Client: The target is the transcription factor TFIIB cyclin-like domain-containing protein from a Nitrososphaeraceae archaeon: MPLIDPVKCVLKLANKTGVSEKIKRAGIAYMKQVMDSNASAGRDPMGLAATVLYIACQNYGDRSRSQKYFADAAGISDVTIRNRYQELRRKILVYQHK

The starting minibinder is: SKEEEKEDALLDFQLPIIFIKIASKDPKATKEEMEFLLRRFKEIVRKLKKLGVSSRELKRIVRKILKSKKDKKLREKLIKIIEEA

The two are predicted to dock like this:
Amino acid sequence: MPLIDPVKCVLKLANKTGVSEKIKRAGIAYMKQVMDSNASAGRDPMGLAATVLYIACQNYGDRSRSQKYFADAAGISDVTIRNRYQELRRKILVYQHK
Amino acid sequence: SKEEEKEDALLDFQLPIIFIKIASKDPKATKEEMEFLLRRFKEIVRKLKKLGVSSRELKRIVRKILKSKKDKKLREKLIKIIEEA
Repeated sequence: MPLIDPVKCVLKLANKTGVSEKIKRAGIAYMKQVMDSNASAGRDPMGLAATVLYIACQNYGDRSRSQKYFADAAGISDVTIRNRYQELRRKILVYQHK
Repeated sequence: SKEEEKEDALLDFQLPIIFIKIASKDPKATKEEMEFLLRRFKEIVRKLKKLGVSSRELKRIVRKILKSKKDKKLREKLIKIIEEA
């Protein structure tokens, strides 16, 4: 009976992958924002965590880890992380539509 | 293509703004981390302008993401970077 908090998943994955402390803190904060905006609804917490950390790395200029790297670390498919990435980009809704 | 590159870059433009806001509220974020994020934001703005994105479009996005009264100073700072880049 696993109890999975997406924020704790980010923490666990950040420790597993060895991302910097600034990326870890930024990923945790971004995950909280994702949860508050209902962008996380119905999605696997570990898949979201992998996506959130990938995004945080990209924004801090750390391109050493691919989407596949984070997918493998989180135990999800490449397709899953690619789809979550596109969903999170679009949930901001400022560029695409209302 | 150039249009696809522009649309992809615009989709990603929102993320640097979000991470700047996160860093601005993080008591452990250093001045060096904030300076990095702001330099990266300026470089992305310059790239988008070269791809044909107007300053007006970029400023509209900043205003939508940083719409709170608490965000006023940060919003004005990013708008000024857009105007000067």

Consultant: All the structures and binding effects discussed here are computed predictions, not laboratory measurements.

Client: The binder's Asp12, in helix 1, hydrogen-bonds to target Tyr85 and forms a salt bridge with target Arg89. What does Asp12Tyr do?

Consultant: That design ranks far worse than the start, with no reliable bound pose. Tyrosine is bulky and uncharged, so it probably cannot replace the carboxylate's pairing with Arg89.

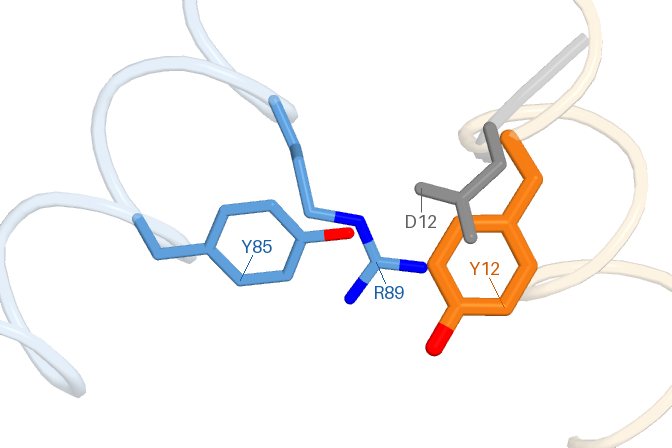
Asp12Tyr, with the old side chain in gray, the new one in orange, and target Tyr85 and Arg89 in blue. Dashes in these pictures mark polar contacts in a single prediction; some don't hold up in repeat predictions, and the text doesn't count them.

Client: And a small polar residue at the same spot, Asp12Ser?

Consultant: Predicted affinity is again far lower, and the binder's placement is uncertain. With large and small replacements both losing, the missing negative charge is a likelier cause than size.

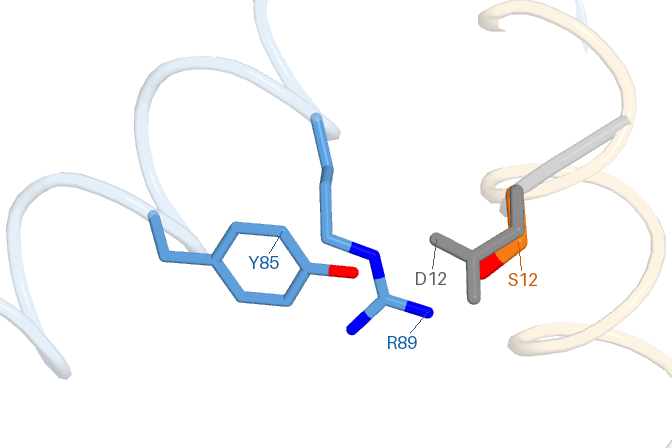
Asp12Ser beside target Tyr85 and Arg89.

Client: What about Leu11Lys, Ile61Leu and Lys64Pro? Leu11 rests against target Arg89, while the other two, in helix 3, make no lasting target contact.

Consultant: The design ranks far worse. None of the new residues holds onto the target, and the binder shifts, losing Asp8's backbone hydrogen bond to Arg89 and Leu15's contact with target Ile55. Lost packing at position 11 or proline distorting helix 3 could each contribute.

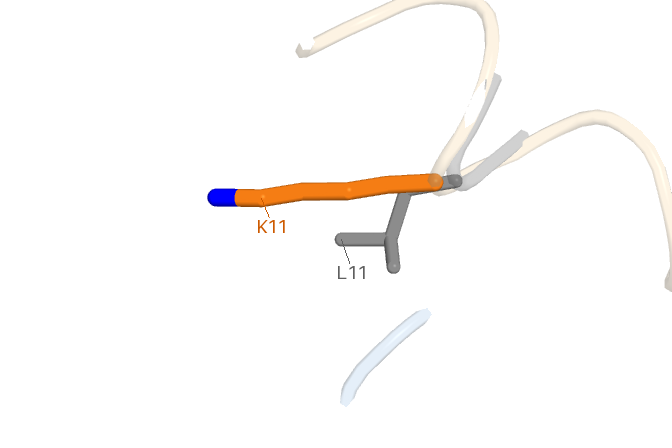
Leu11Lys, with no target residue near enough to draw.

Client: Lys25, in helix 1, has no stable partner on the target. How does Lys25Gln fare?

Consultant: Its predicted affinity is far lower. Glutamine finds no partner either, but the pose moves, and binder Gln14 and Ile18 leave target Ile92. The contacts at position 25 do not explain this.

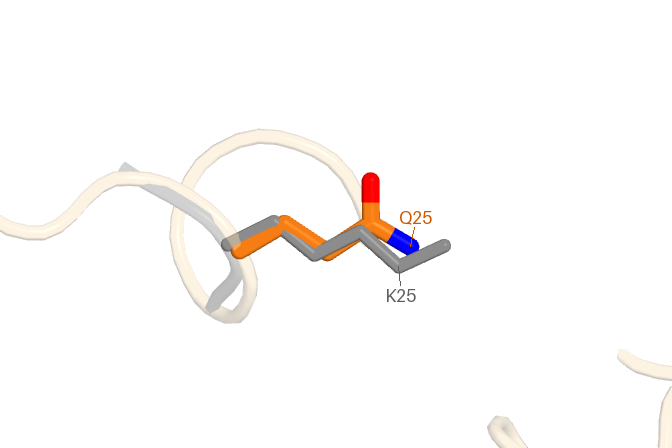
Lys25Gln, with no target residue within drawing range.

Client: Take Asp8Arg, Ile18Val and Ala29Gly. Asp8 pairs with target Arg89, Ile18 lies against target Tyr30 and Ile92, and loop residue Ala29 grazes target Arg25.

Consultant: Together they rank far worse, leaving no dependable pose. Arginine may repel Arg89, valine offers less nonpolar surface, and glycine may loosen the loop, but these effects cannot be separated.

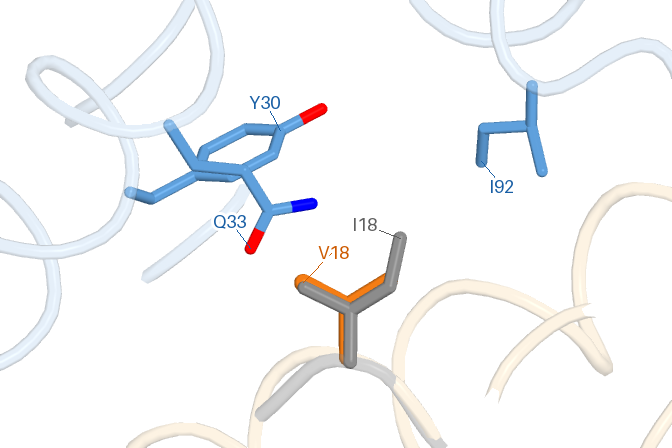
Ile18Val among target Tyr30, Gln33 and Ile92.

Client: How about Gln14Arg, Lys28Ala and Phe36Tyr? The original residues touch target Ile92, Arg25 and Tyr60, respectively.

Consultant: Predicted affinity is much lower, and no clear binding arrangement emerges. Added positive charge near target Arg89 and Arg90 is one possible cause, though the other replacements may matter too.

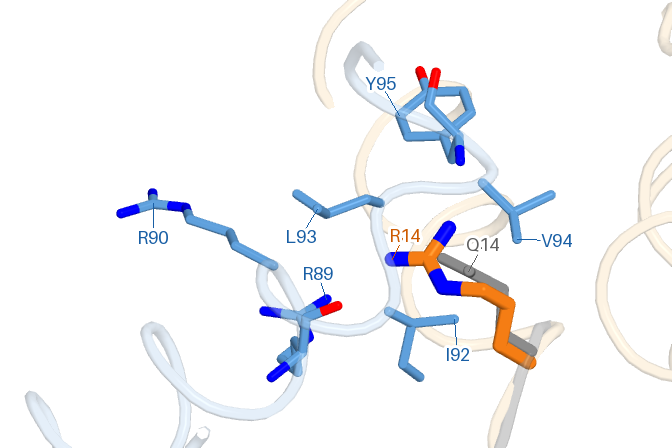
Gln14Arg near target Arg89, Arg90, Ile92 and Leu93.

Client: What if Ile18Pro alone replaces the isoleucine that meets target Tyr30 and Ile92?

Consultant: It ranks far worse. Proline keeps the Tyr30 contact, but neither it nor binder Gln14 reaches Ile92. Proline lacks the backbone hydrogen that helical bonding needs, so it may distort helix 1 besides covering less surface.

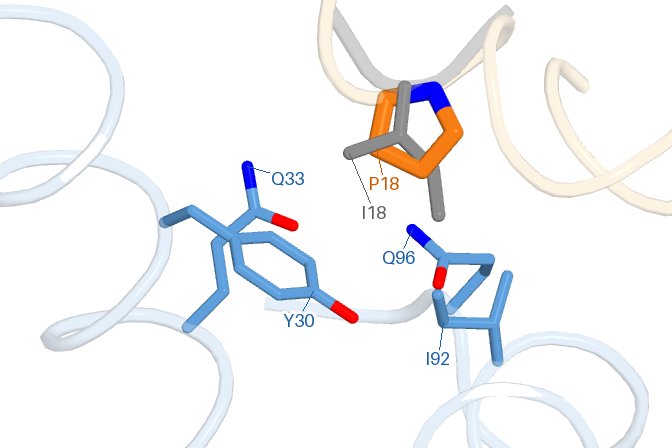
Ile18Pro with target Tyr30, Gln33, Ile92 and Gln96.

Client: And Lys2Ser, Pro16Val and Lys70Gly? Pro16 brushes target Asn59, while the lysines, in helices 1 and 4, have no consistent target contact.

Consultant: The result is far lower predicted affinity, without a trustworthy pose. The contacts offer little explanation, though glycine might destabilize helix 4, or branched valine might fit poorly beside Asn59.

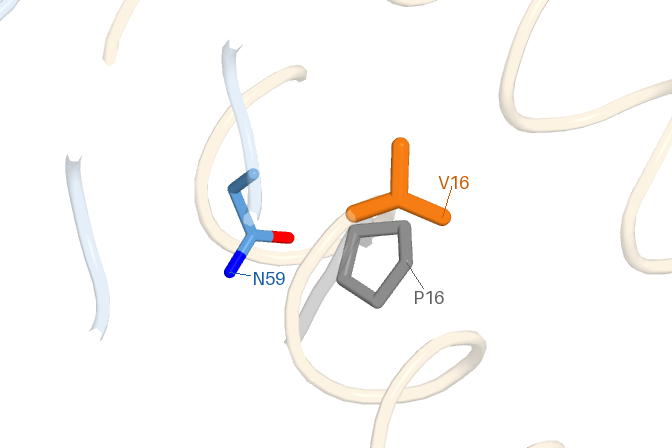
Pro16Val next to target Asn59.

Client: Consider Phe19Leu, Ala23Val and Phe36Tyr. Phe19 nestles among target Ala26, Tyr30, Ile55, Ala56 and Asn59. Ala23 just reaches target Tyr60, and Phe36 leans on it.

Consultant: This design ranks far worse and cannot be placed reliably. Leucine probably fills that largely nonpolar pocket less well than a phenyl ring, although it is not tested alone.

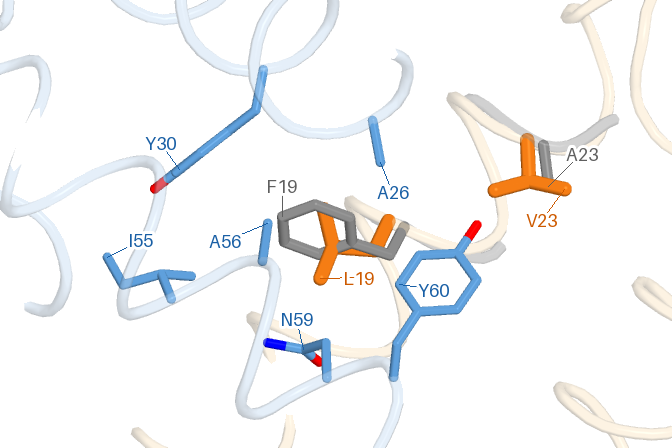
Phe19Leu and Ala23Val with target Ala26, Tyr30, Ile55, Ala56, Asn59 and Tyr60.

Client: What of Phe19Met in that pocket, with Glu33Asp and Arg40Lys in helix 2? Glu33 touches target Lys22 and salt-bridges target Arg25. Arg40 lies against target Asn59, near the like charge of target Arg63.

Consultant: Predicted affinity is far lower, with the pose unresolved. Flexible methionine may be a poor substitute for a flat ring, and aspartate, despite keeping the charge, may fall short of Arg25.

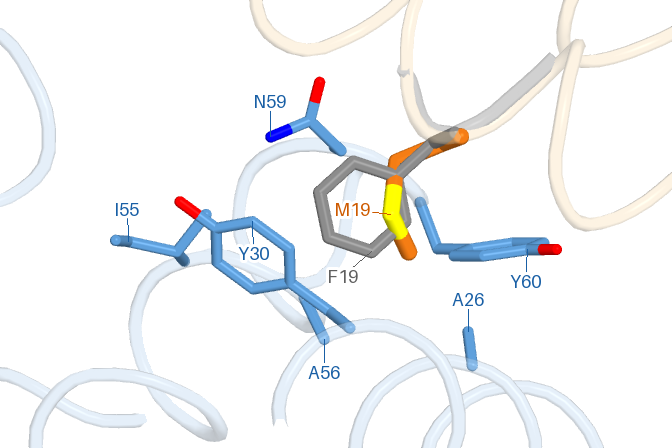
Phe19Met among target Ala26, Tyr30, Ile55, Ala56, Asn59 and Tyr60.

Client: The start is still the current lead. What happens with Asp8Asn, Leu11Ile and Pro16Ala? Asp8 and Leu11 engage target Arg89, and Pro16 skims target Asn59.

Consultant: The design ranks better and becomes the current lead, so all three replacements carry forward. Ile11 contacts both Arg89 and target Leu93, Asn8 only grazes Arg89, and Ala16 still skims Asn59. Binder Leu15 gains target Tyr30 and binder Phe36 gains target Gly61, while binder Ile18 loses target Ile92. Broader packing and a more regular helix without proline may outweigh the lost salt bridge, but no single replacement can take the credit.

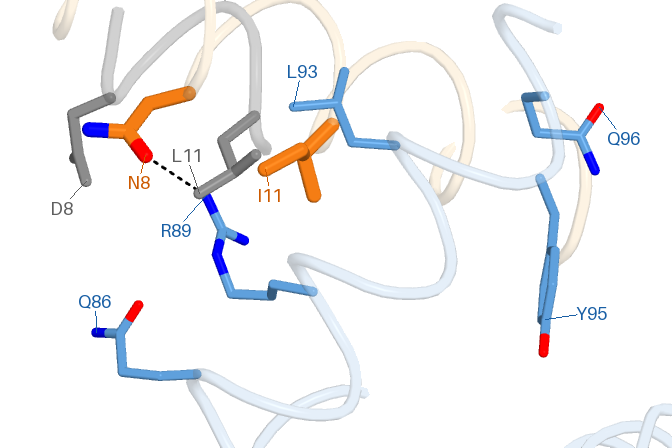
Leu11Ile and Asp8Asn with target Gln86, Arg89, Leu93, Tyr95 and Gln96.

Client: Binder Phe36 now covers target Tyr60 and Gly61. What does Phe36Thr do?

Consultant: It ranks far worse than the current lead. Threonine retains only Tyr60, and binder Ile22 loses target Ala26. Hydrogen bonds appear from the binder's Ala16 backbone to target Asn59 and from binder Arg40 to the target's Gln58 backbone, but they apparently cannot make up for the ring's broad surface.

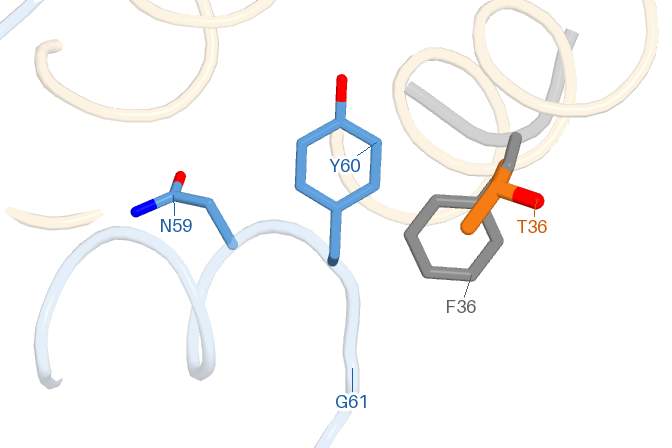
Phe36Thr beside target Asn59, Tyr60 and Gly61.

Client: How do Asn8Tyr, Ala23Val and Glu33Ala fare? Asn8 and Ala23 lightly touch target Arg89 and Tyr60, respectively, and Glu33 engages target Lys22 and Arg25.

Consultant: They give much lower predicted affinity and no convincing pose. Removing the salt bridge to Arg25 is a plausible cause, as is crowding from the larger residues at positions 8 and 23.

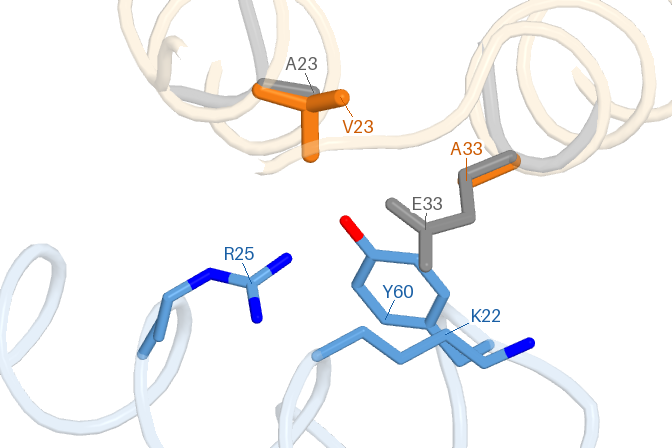
Glu33Ala and Ala23Val with target Lys22, Arg25 and Tyr60.

Client: And Ile18Phe, Leu37Val and Ile65Thr? Ile18 sits on target Tyr30, Leu37 on target Tyr60, and Ile65, in helix 3, brushes target Gln96.

Consultant: That combination ranks far worse. Phe18 reaches target Gln33 as well as Tyr30, Val37 keeps Tyr60, and Thr65 has no lasting contact. The packing partners survive, so the contacts do not account for the drop.

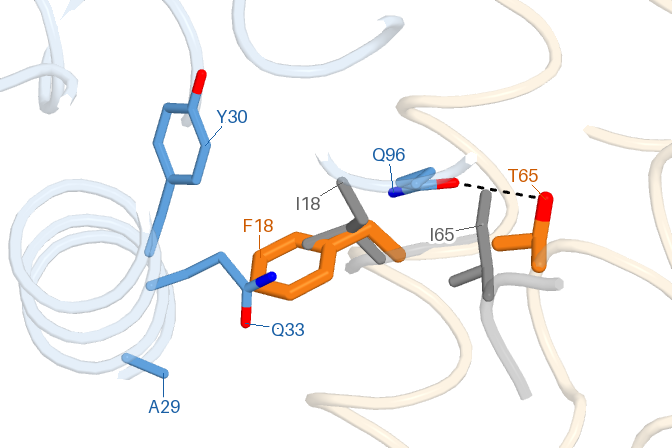
Ile18Phe and Ile65Thr with target Ala29, Tyr30, Gln33 and Gln96.

Client: Binder Leu15 fits against target Tyr30 and Ile55. What about Leu15Ala?

Consultant: Predicted affinity is far lower, and the binder has no settled position. Alanine suits helices, so the likely problem is the gap its small methyl group leaves on this hydrophobic patch.

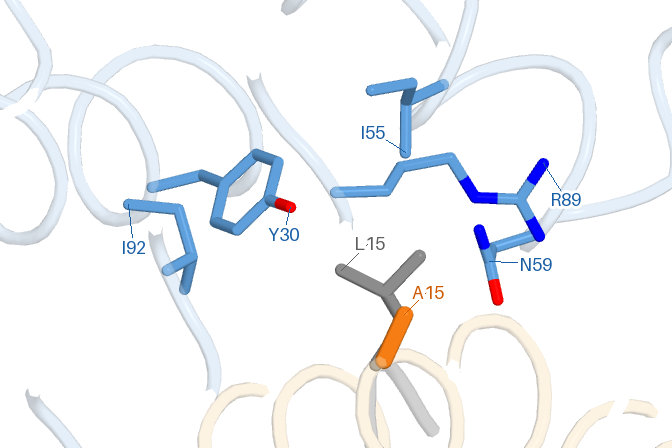
Leu15Ala with target Tyr30, Ile55, Asn59, Arg89 and Ile92.

Client: What does Ile65Lys do alone, given that isoleucine's marginal contact with target Gln96?

Consultant: Predicted affinity is higher, and Lys65 is kept in the new current lead. It makes no persistent target contact, so direct interactions do not explain the gain. A charged, helix-friendly residue may simply suit this peripheral position.

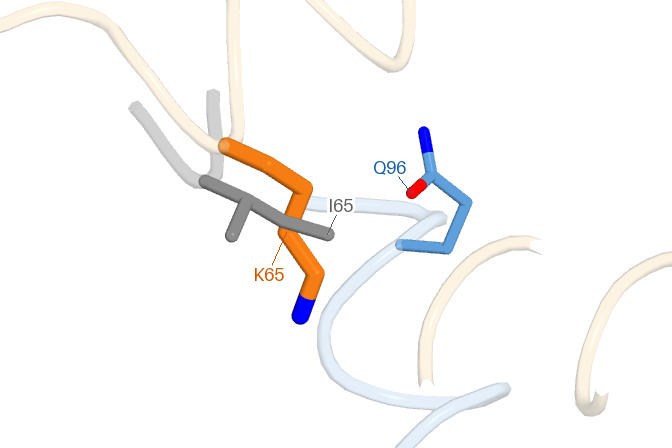
Ile65Lys near target Gln96.

Client: Take Ile11Val, Phe36Glu and Ile61Leu. In the current lead, Ile11 meets target Arg89, Ile92 and Leu93, Phe36 covers target Tyr60 and Gly61, and Ile61 rests on target Gln96.

Consultant: The design ranks about the same, so the current lead stays. Val11 keeps the same partners, Leu61 only grazes Gln96, and Glu36 trades the ring's packing for a salt bridge with target Lys22. That pairing may compensate in a way threonine cannot, though the other replacements blur the comparison.

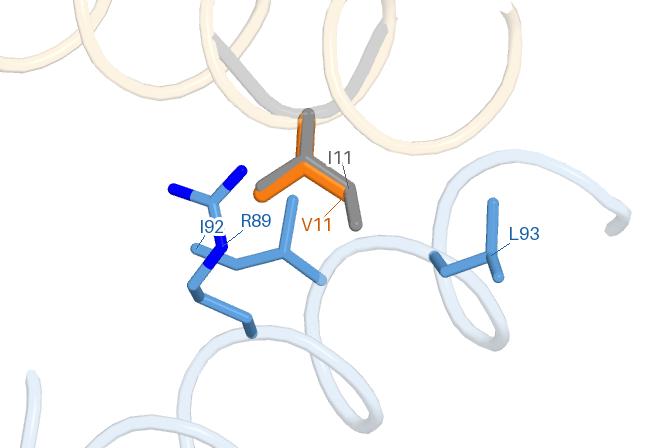
Ile11Val against target Arg89, Ile92 and Leu93.

Client: What about Ile11Lys, Asp12Gln and Phe19Tyr? Ile11 has those same contacts, Asp12 pairs with target Arg89, and Phe19 occupies the pocket by target Tyr30 and Ile55.

Consultant: This one ranks far worse, with no credible pose. Lysine brings positive charge toward Arg89 just as glutamine removes the negative one, and tyrosine's hydroxyl may be hard to bury. Any of these could contribute.

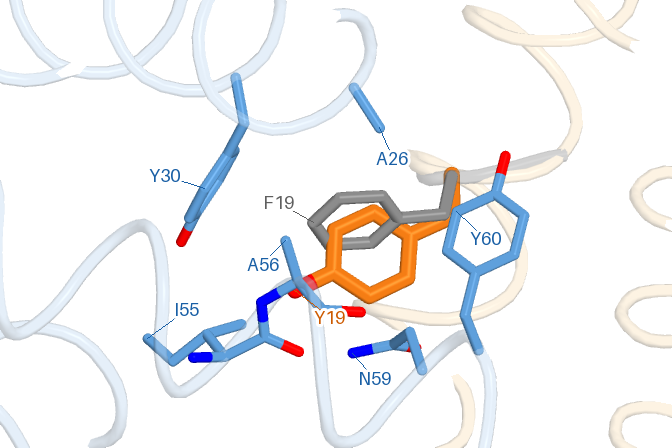
Phe19Tyr among target Ala26, Tyr30, Ile55, Ala56, Asn59 and Tyr60.

Client: And Gln14Leu, Ile22Val and Glu33Trp? Gln14 touches target Ile92 and Gln96, Ile22 lies over target Ala26, Ala29 and Tyr30, and Glu33 meets target Lys22 and Arg25.

Consultant: Predicted affinity is far lower, and the bound arrangement is uncertain. Tryptophan cannot form the salt bridge to Arg25, and valine may pack less closely on the small alanines, but their separate effects are unknown.

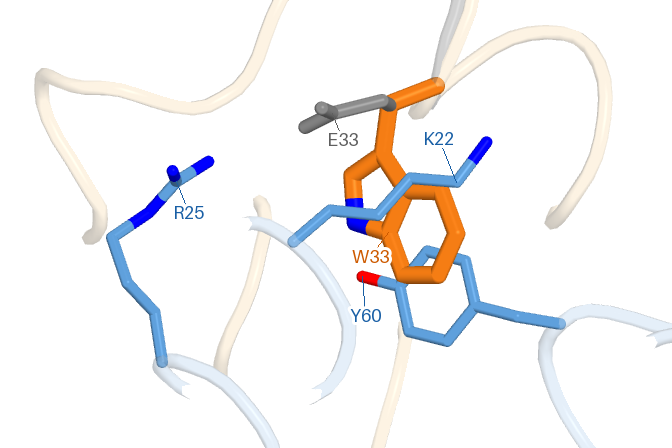
Glu33Trp beside target Lys22, Arg25 and Tyr60.

Client: Which design is best overall?

Consultant: The one carrying Asp8Asn, Leu11Ile, Pro16Ala and Ile65Lys, which ranks far better than the start and has a confidently predicted interface. Its sequence is: SKEEEKENALIDFQLAIIFIKIASKDPKATKEEMEFLLRRFKEIVRKLKKLGVSSRELKRIVRKKLKSKKDKKLREKLIKIIEEA

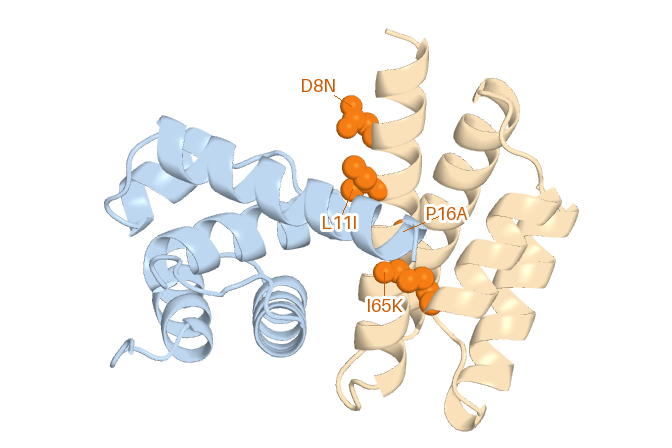
The whole final complex, with the target in pale blue, the binder in pale orange, and side chains that differ from the start as orange spheres.

Client: So what does this target want from a binder?

Consultant: The predictions favor a hydrophobic face on helix 1. Leu15, Ile18, Phe19 and Ile22 surround target Tyr30, with Leu15 and Phe19 also reaching target Ile55, while a branched nonpolar residue at 11 meets target Arg89, Ile92 and Leu93. On helix 2, Phe36 and Leu37 cover target Tyr60, although glutamate at 36 may be an alternative.

They also favor acidic side chains at the edges, with Asp12 facing target Arg89, and Asp26 and Glu33 facing target Arg25. Binder position 8 need not be acidic, at least alongside Ile11 and Ala16. Lysine is preferred at 65 and worth keeping at 25, for reasons the contacts leave open.

The predictions argue against removing the binder's charge at 12, shrinking Leu15, or placing proline at 18 or threonine at 36. Less certainly, because these changes come only in combinations, they also discourage lysine at 11 and replacing Phe19 or Glu33.